Client: The target is small ribosomal subunit protein uS9 from Planctomycetota.

Target sequence: MVAVKKDKINGDALGTGRRKSSIARVRVRAGSGKVTINRKPLEAYFVNDQDREAIVQTLESCSVREAVDVLVRVHGGGTTGQAGAVRMGLARALVSFNEEHFHTLRDGDFLTRDSRMKERKKPGLRGARRGVQFSKR

Starting minibinder sequence: PTEQERRDEARLERAAAALDAALESSSEEEKRRLAREMEELAERVKSRKVKFQVLVLIYMLMKDAGIFSEEEIQAISAAIDRVLQ

Predicted structure:
Amino acid sequence: MVAVKKDKINGDALGTGRRKSSIARVRVRAGSGKVTINRKPLEAYFVNDQDREAIVQTLESCSVREAVDVLVRVHGGGTTGQAGAVRMGLARALVSFNEEHFHTLRDGDFLTRDSRMKERKKPGLRGARRGVQFSKR
Amino acid sequence: PTEQERRDEARLERAAAALDAALESSSEEEKRRLAREMEELAERVKSRKVKFQVLVLIYMLMKDAGIFSEEEIQAISAAIDRVLQ
Repeated sequence: MVAVKKDKINGDALGTGRRKSSIARVRVRAGSGKVTINRKPLEAYFVNDQDREAIVQTLESCSVREAVDVLVRVHGGGTTGQAGAVRMGLARALVSFNEEHFHTLRDGDFLTRDSRMKERKKPGLRGARRGVQFSKR
Repeated sequence: PTEQERRDEARLERAAAALDAALESSSEEEKRRLAREMEELAERVKSRKVKFQVLVLIYMLMKDAGIFSEEEIQAISAAIDRVLQ
């Protein structure tokens, strides 16, 4: 049985993330892909594409985008700081939800404060190119 | 949840908060001290679930602090793998 840290009230997997003055408390439960931030849909709360994508990519890395529901209470700081706090709390909640997510999140660098959500800034990593980047150094 | 489980979970929350605070403003010496304290916590907790989660927090501290060697980071990663077996 994969160990899951549960909220006493709802049995949710919990994760807390902090970034500067932002604090996010993240709850993950089995569901259908609904993401709610401070009682608003994800798209209504984080209007900046980069902030929203940080959260979506974390879920997609574990292949749970449509398998879990995520509920977040976040406060303090600005929206970018809040998005960072939420992303970190989500990563911690996903590890609590299913311990196997650790390997996936580690390998994708989703367990660091400076998310690897911009993995594409190294164009030579794509299979559609040849000899674009030589990694010998 | 048992009383021991609640106590261990409270320790986990305090460790997570200490980690985040240390990454914002603590010296290199303080970050190394925190890592040692968290390793001791991981060894003392009875709950395998909490032990796993504390080890993950140590990994996150080491990856973000910028002062730990790759060998140290791999040692923690291996310890996590052993707990998951």

Consultant: All structures and outcomes here are computed rather than measured, with each change's effect inferred from a model's assessment of the interface.

Client: The first trial is S77I, in the binder's fourth helix. What does it do?

Consultant: It is predicted to boost binding. Ser77 hydrogen-bonds to the target's Arg106, whereas isoleucine rests against that residue, and the binder's Asp81 loses its salt bridge to it. Arginine has a hydrocarbon stretch beneath its charged tip, so nonpolar contact may more than repay the lost polar bonds. This design becomes the current lead.

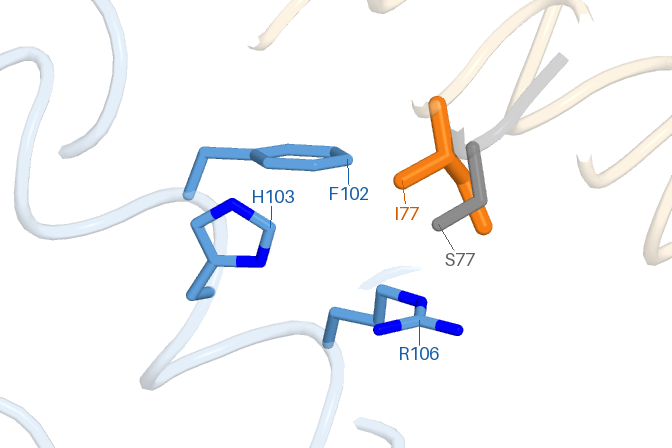
S77I near the target's Phe102, His103 and Arg106, with the old side chain in gray, the new one in orange and target residues in blue. Each close-up shows one of several predicted models, with close polar atoms joined by dashes; the text follows the consensus of the predictions, so the two can differ.

Client: What about K63Y, in the third helix?

Consultant: The predicted effect is strongly negative. Lys63 lies against Thr112 in a target loop. Tyrosine keeps that contact and adds a hydrogen bond to the target's Asp109, but the binder shifts position. The ring may fit only at the expense of the wider interface. Lysine stays.

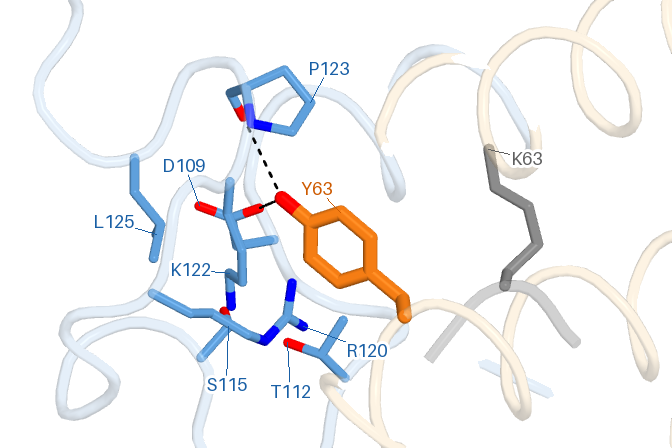
K63Y with the target's Asp109, Thr112 and surrounding residues.

Client: How does L19R, in the first helix, fare?

Consultant: It is predicted to bind far more weakly. Leu19 only grazes the target's Arg92, and arginine only grazes Met88 instead. The binder moves, losing the salt bridges from its Asp20 to Arg92 and its Arg48 to Glu99, along with Leu23's backbone hydrogen bond to Arg113. Added positive charge probably suits this arginine-rich patch poorly, and the change is dropped.

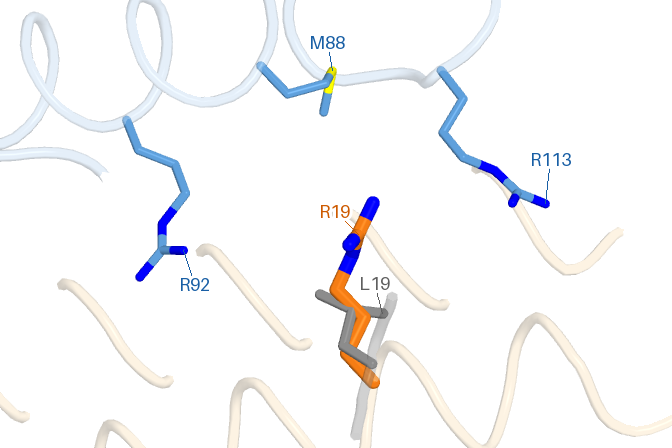
L19R beside the target's Met88, Arg92 and Arg113.

Client: And V56T, in the third helix?

Consultant: That is predicted to be harmless, with no real gain. Val56 nestles against Val95 and Phe102 on the target's helical surface, while threonine keeps only Phe102. Its nearly identical shape may be why the hydroxyl is tolerated. The current lead keeps valine.

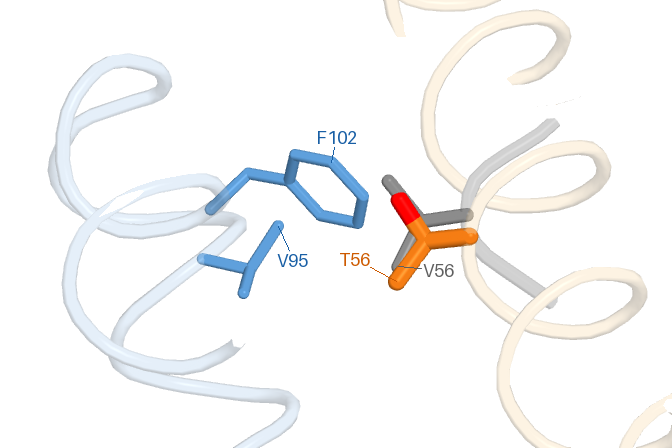
V56T next to the target's Val95 and Phe102.

Client: What happens with V56L at the same position?

Consultant: Leucine is predicted to diminish binding sharply. It retains the target's Val95 and Phe102 and also reaches Leu111, but the binder's Phe52 loses touch with Phe102. Taken with threonine, this suggests that the site suits a compact, beta-branched side chain and that a longer one crowds its neighbors. Valine remains.

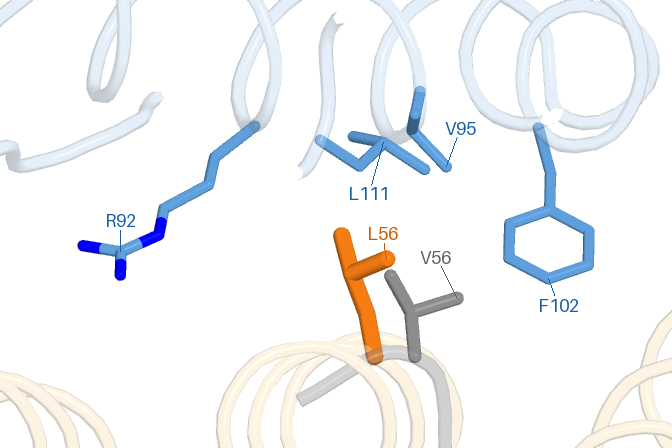
V56L among the target's Arg92, Val95, Phe102 and Leu111.

Client: What comes of A16D, in the first helix?

Consultant: The predicted effect is neutral. Ala16 has no consistent partner, whereas aspartate forms salt bridges with the target's Arg18 and Arg92. Meanwhile, the binder's Asp20 loses its bridge to Arg92, Leu23 its backbone bond to Arg113, and Val56 its contact with Val95. Gains and losses seem to cancel, so the change is not kept.

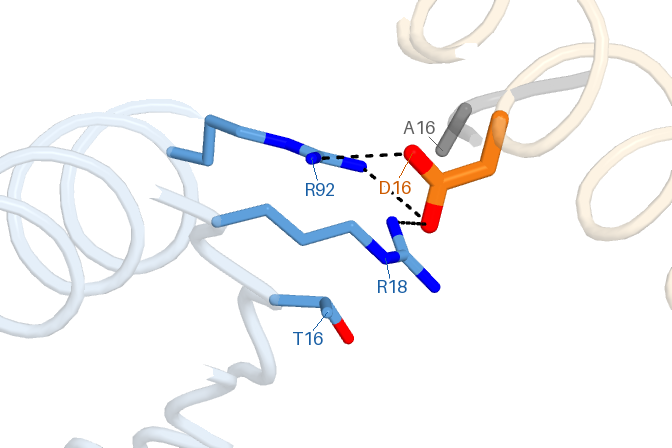
A16D with the target's Thr16, Arg18 and Arg92.

Client: How about M60Q, in the third helix?

Consultant: This design is predicted to bind more tightly. Met60 sits against the target's Met88, Arg92 and Leu111. Glutamine gives up Met88 but stays against Leu111, and it hydrogen-bonds to both Arg92 and the backbone of Leu111. An amide can donate and accept hydrogen bonds, so it probably satisfies polar groups that methionine merely covers. M60Q joins S77I in the current lead.

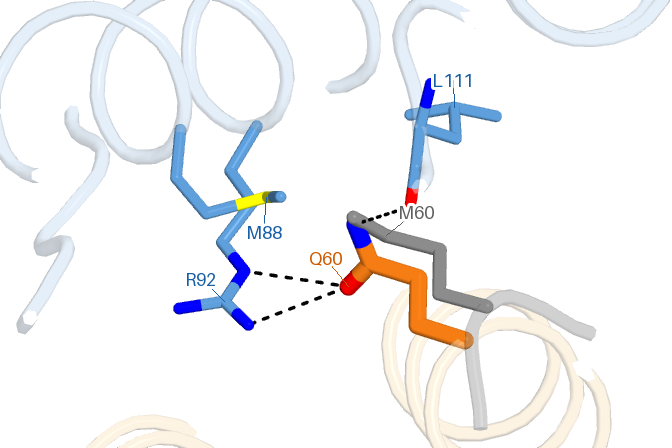
M60Q among the target's Met88, Arg92 and Leu111.

Client: What does A16E do?

Consultant: It is predicted to be very harmful. In the current lead, Ala16 just brushes the target's Arg18 and Arg92. Glutamate brushes those and Thr16 without forming a salt bridge. The binder's Glu13 loses its hydrogen bond to Thr16, and Glu24 loses its links to the Lys20 backbone and Arg113. Aspartate was tolerated in the earlier design, so glutamate's extra length may matter more than its charge. Alanine stays.

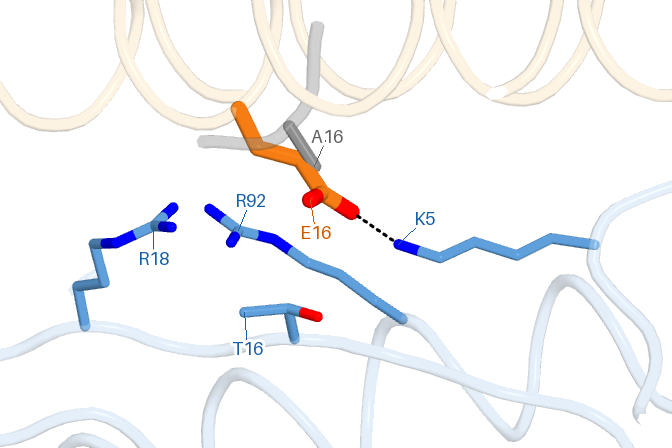
A16E near the target's Lys5, Thr16, Arg18 and Arg92.

Client: And D20Y, one turn along that helix?

Consultant: Binding is predicted to be much weaker. Asp20 lies against the target's Arg18, hydrogen-bonds to its backbone and forms a salt bridge with Arg92. Tyrosine keeps only the side-chain contact with Arg18, and the binder's Glu13 and Glu24 lose their hydrogen bonds to Thr16 and the Lys20 backbone. The carboxylate appears to anchor this helix in a way a neutral ring cannot, and it is retained.

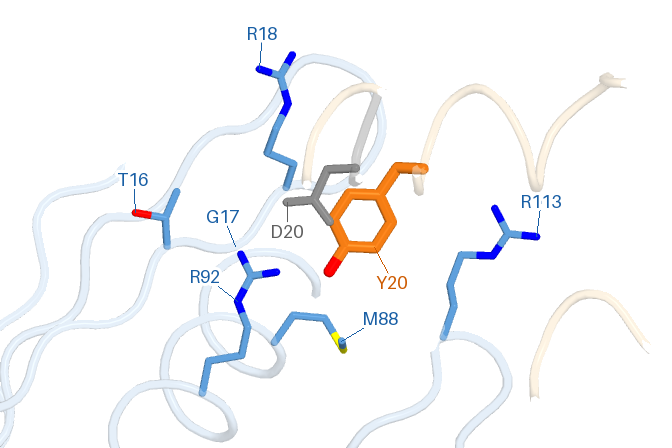
D20Y with the target's Thr16, Gly17, Arg18, Met88, Arg92 and Arg113.

Client: What is the outcome for F52R, in the third helix?

Consultant: The predicted effect is severely negative. Phe52 lies across the target's Val95, Glu99 and Phe102. With arginine, the binder has no reliable placement, so new contacts cannot be described. Although Glu99 offers an opposite charge, this largely nonpolar patch probably needs the ring's greasy surface. Phenylalanine stays.

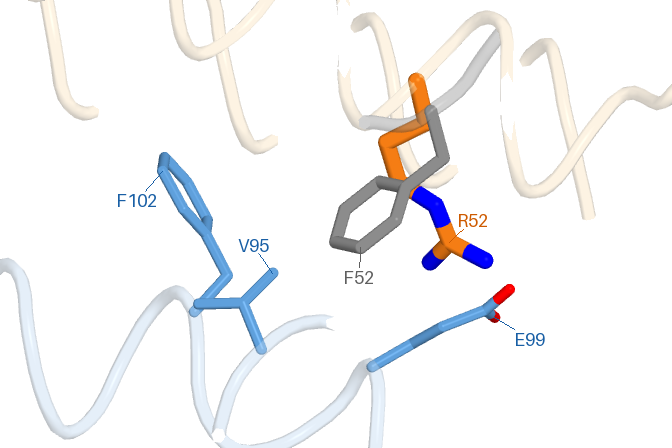
F52R laid onto the earlier design's pose, with the target's Val95, Glu99 and Phe102.

Client: How does L84R, near the binder's C-terminus, turn out?

Consultant: It is predicted to be harmless, though no better. Leucine and arginine both lean on the target's Glu99, with no salt bridge appearing, and the binder's Phe52 loses contact with Phe102. Arginine's long stem may simply stand in for leucine. The current lead is unchanged.

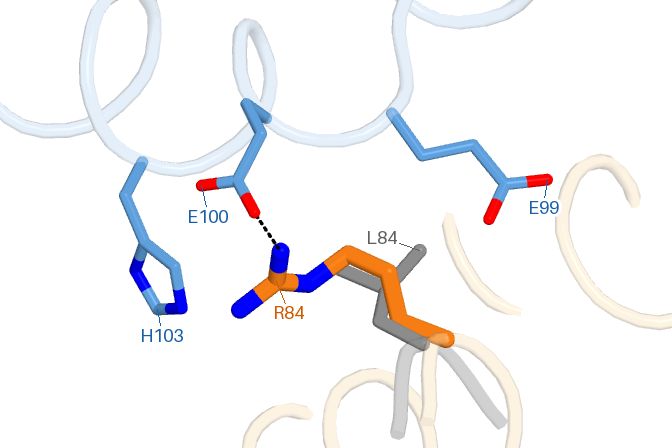
L84R near the target's Glu99, Glu100 and His103, with the old binder laid onto the new pose.

Client: What about D20S?

Consultant: Serine is predicted to diminish binding greatly. Aspartate's contacts with the target's Arg18 and Arg92 give way to a faint touch on Arg113, although the binder's Lys63 settles against Thr112. Since a small neutral residue and a large one both fare poorly, the negative charge probably matters here. Asp20 is kept.

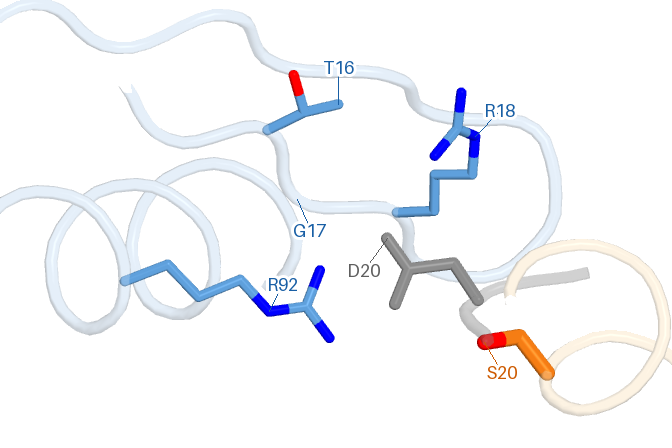
D20S with the target's Thr16, Gly17, Arg18 and Arg92.

Client: And K63T?

Consultant: It is predicted to be harmful. In the current lead, Lys63 makes only glancing contact with the target's Thr112, and threonine does the same. The contacts do not explain the decline, but lysine fares better than either replacement and stays.

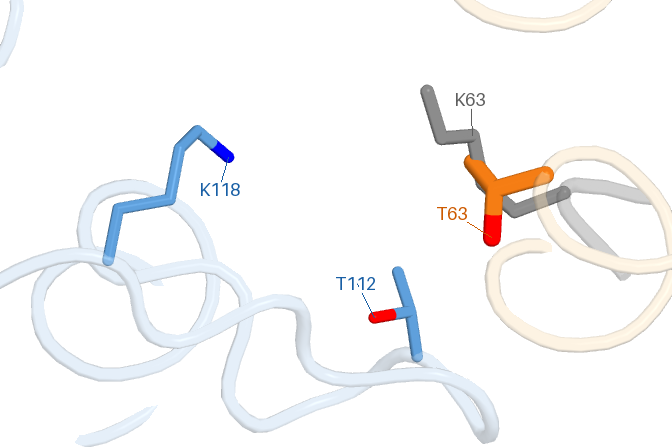
K63T beside the target's Thr112 and Lys118.

Client: What does Q60Y do?

Consultant: This variant is predicted to bind far more weakly. Tyrosine presses against the target's Arg92 and Leu111 but lacks glutamine's hydrogen bonds to them, and the binder shifts. Its Tyr59 and Lys63 gain contact with Thr112, and Asp64 bridges to Arg92, but Glu13 lets go of Thr16 and Asp20 of Arg18. The ring is probably too bulky for a site that accepts slender methionine and prefers glutamine, so Gln60 remains.

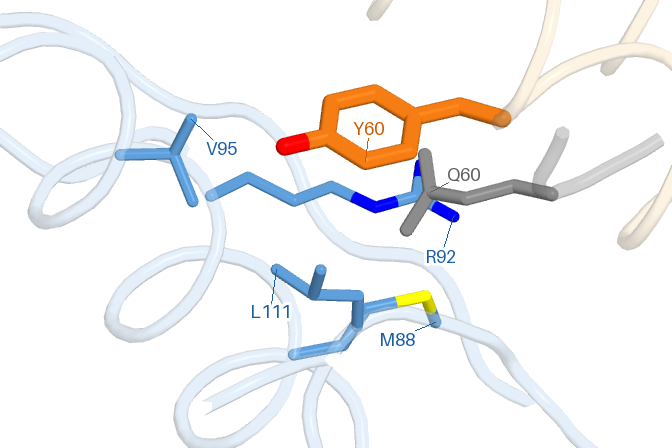
Q60Y among the target's Met88, Arg92, Val95 and Leu111.

Client: How does L57Y, also in the third helix, fare?

Consultant: The predicted effect is negligible. Tyrosine rests against the target's Arg92 as leucine does, while the binder's Leu23 loses its backbone hydrogen bond to Arg113. There seems to be room for a ring, but it finds no new partner and is not adopted.

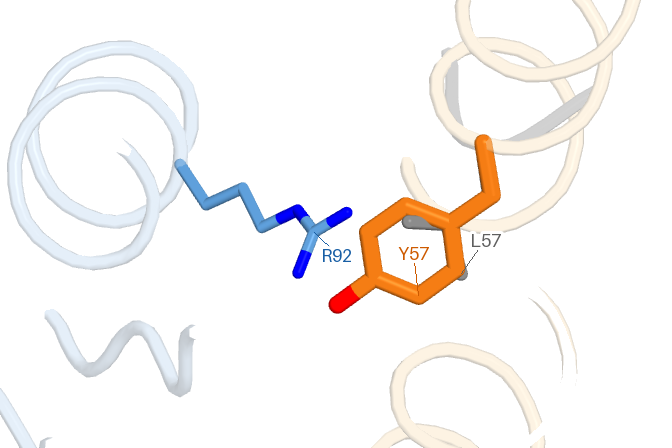
L57Y next to the target's Arg92.

Client: What about Q53M, a turn earlier in that helix?

Consultant: Methionine is predicted to be helpful. Gln53 hydrogen-bonds to the target's Ser96, whereas methionine lies against both Ser96 and Val95. This plausibly extends the nonpolar patch formed by the binder's Phe52 and Val56, and the added cover may be worth more than the hydrogen bond. Q53M enters the current lead.

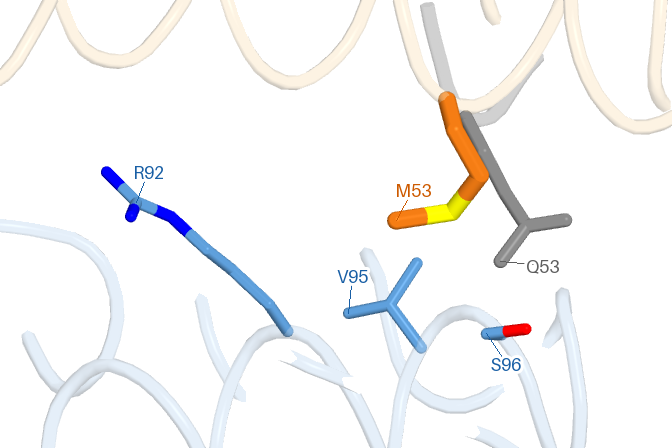
Q53M with the target's Arg92, Val95 and Ser96.

Client: And R48K, near the start of that helix?

Consultant: It is predicted to leave binding about the same. Arg48 forms a salt bridge with the target's Glu99 in the starting design, but it has no lasting partner in the current lead, and neither does lysine. Exchanging positive residues that engage so little would be expected to matter little. Arginine stays.

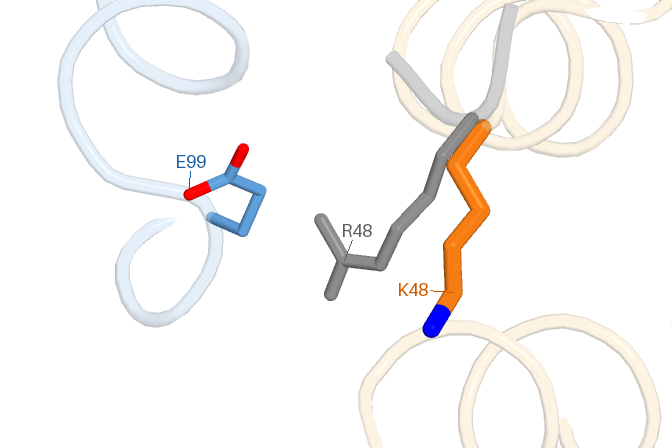
R48K near the target's Glu99.

Client: Which design comes out best overall?

Consultant: The one carrying S77I, M60Q and Q53M. It is predicted to bind far more tightly than the starting design, and its interface is modelled with confidence.

Its sequence is: PTEQERRDEARLERAAAALDAALESSSEEEKRRLAREMEELAERVKSRKVKFMVLVLIYQLMKDAGIFSEEEIQAIIAAIDRVLQ

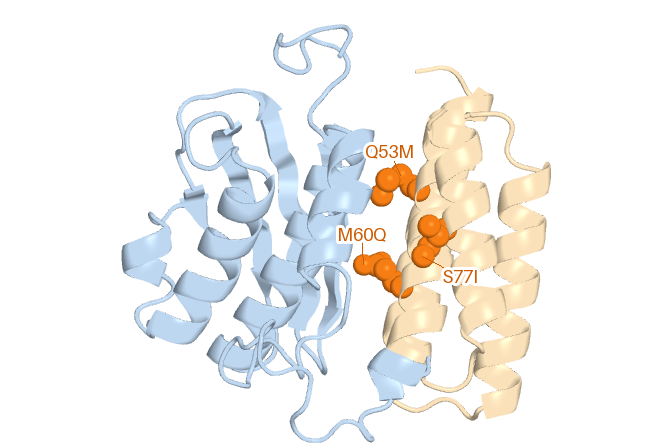
The whole final complex, with the target in pale blue, the binder in pale orange and the side chains that differ from the start as orange spheres.

Client: So what does this target want from a binder?

Consultant: The predictions favor nonpolar side chains over the target's helical surface around Val95, Phe102 and Arg106. On the binder, that means an aromatic ring at 52, methionine at 53, a compact branched residue at 56 and isoleucine at 77. Tyr59 and Ile80 also touch Phe102, though neither is varied here.

Around the target's Arg18, Arg92 and the loop from Leu111 to Arg113, they favor well-placed polar groups: the binder's Asp20 carboxylate and Gln60 amide, with lysine kept at 63. Glu13, Glu24 and Asp64 add further, untested polar links. The same chemistry does not suit every site, since the predictions prefer glutamine to methionine at 60 and the reverse at 53.

Binder positions 48, 57 and 84 tolerate the replacements tried, without gain. The predictions argue against arginine at 19 or 52, glutamate at 16, leucine at 56, tyrosine at 60 or 63, and removing the charge at 20. Above all, they favor changes that improve the local fit while leaving the neighboring anchors in place.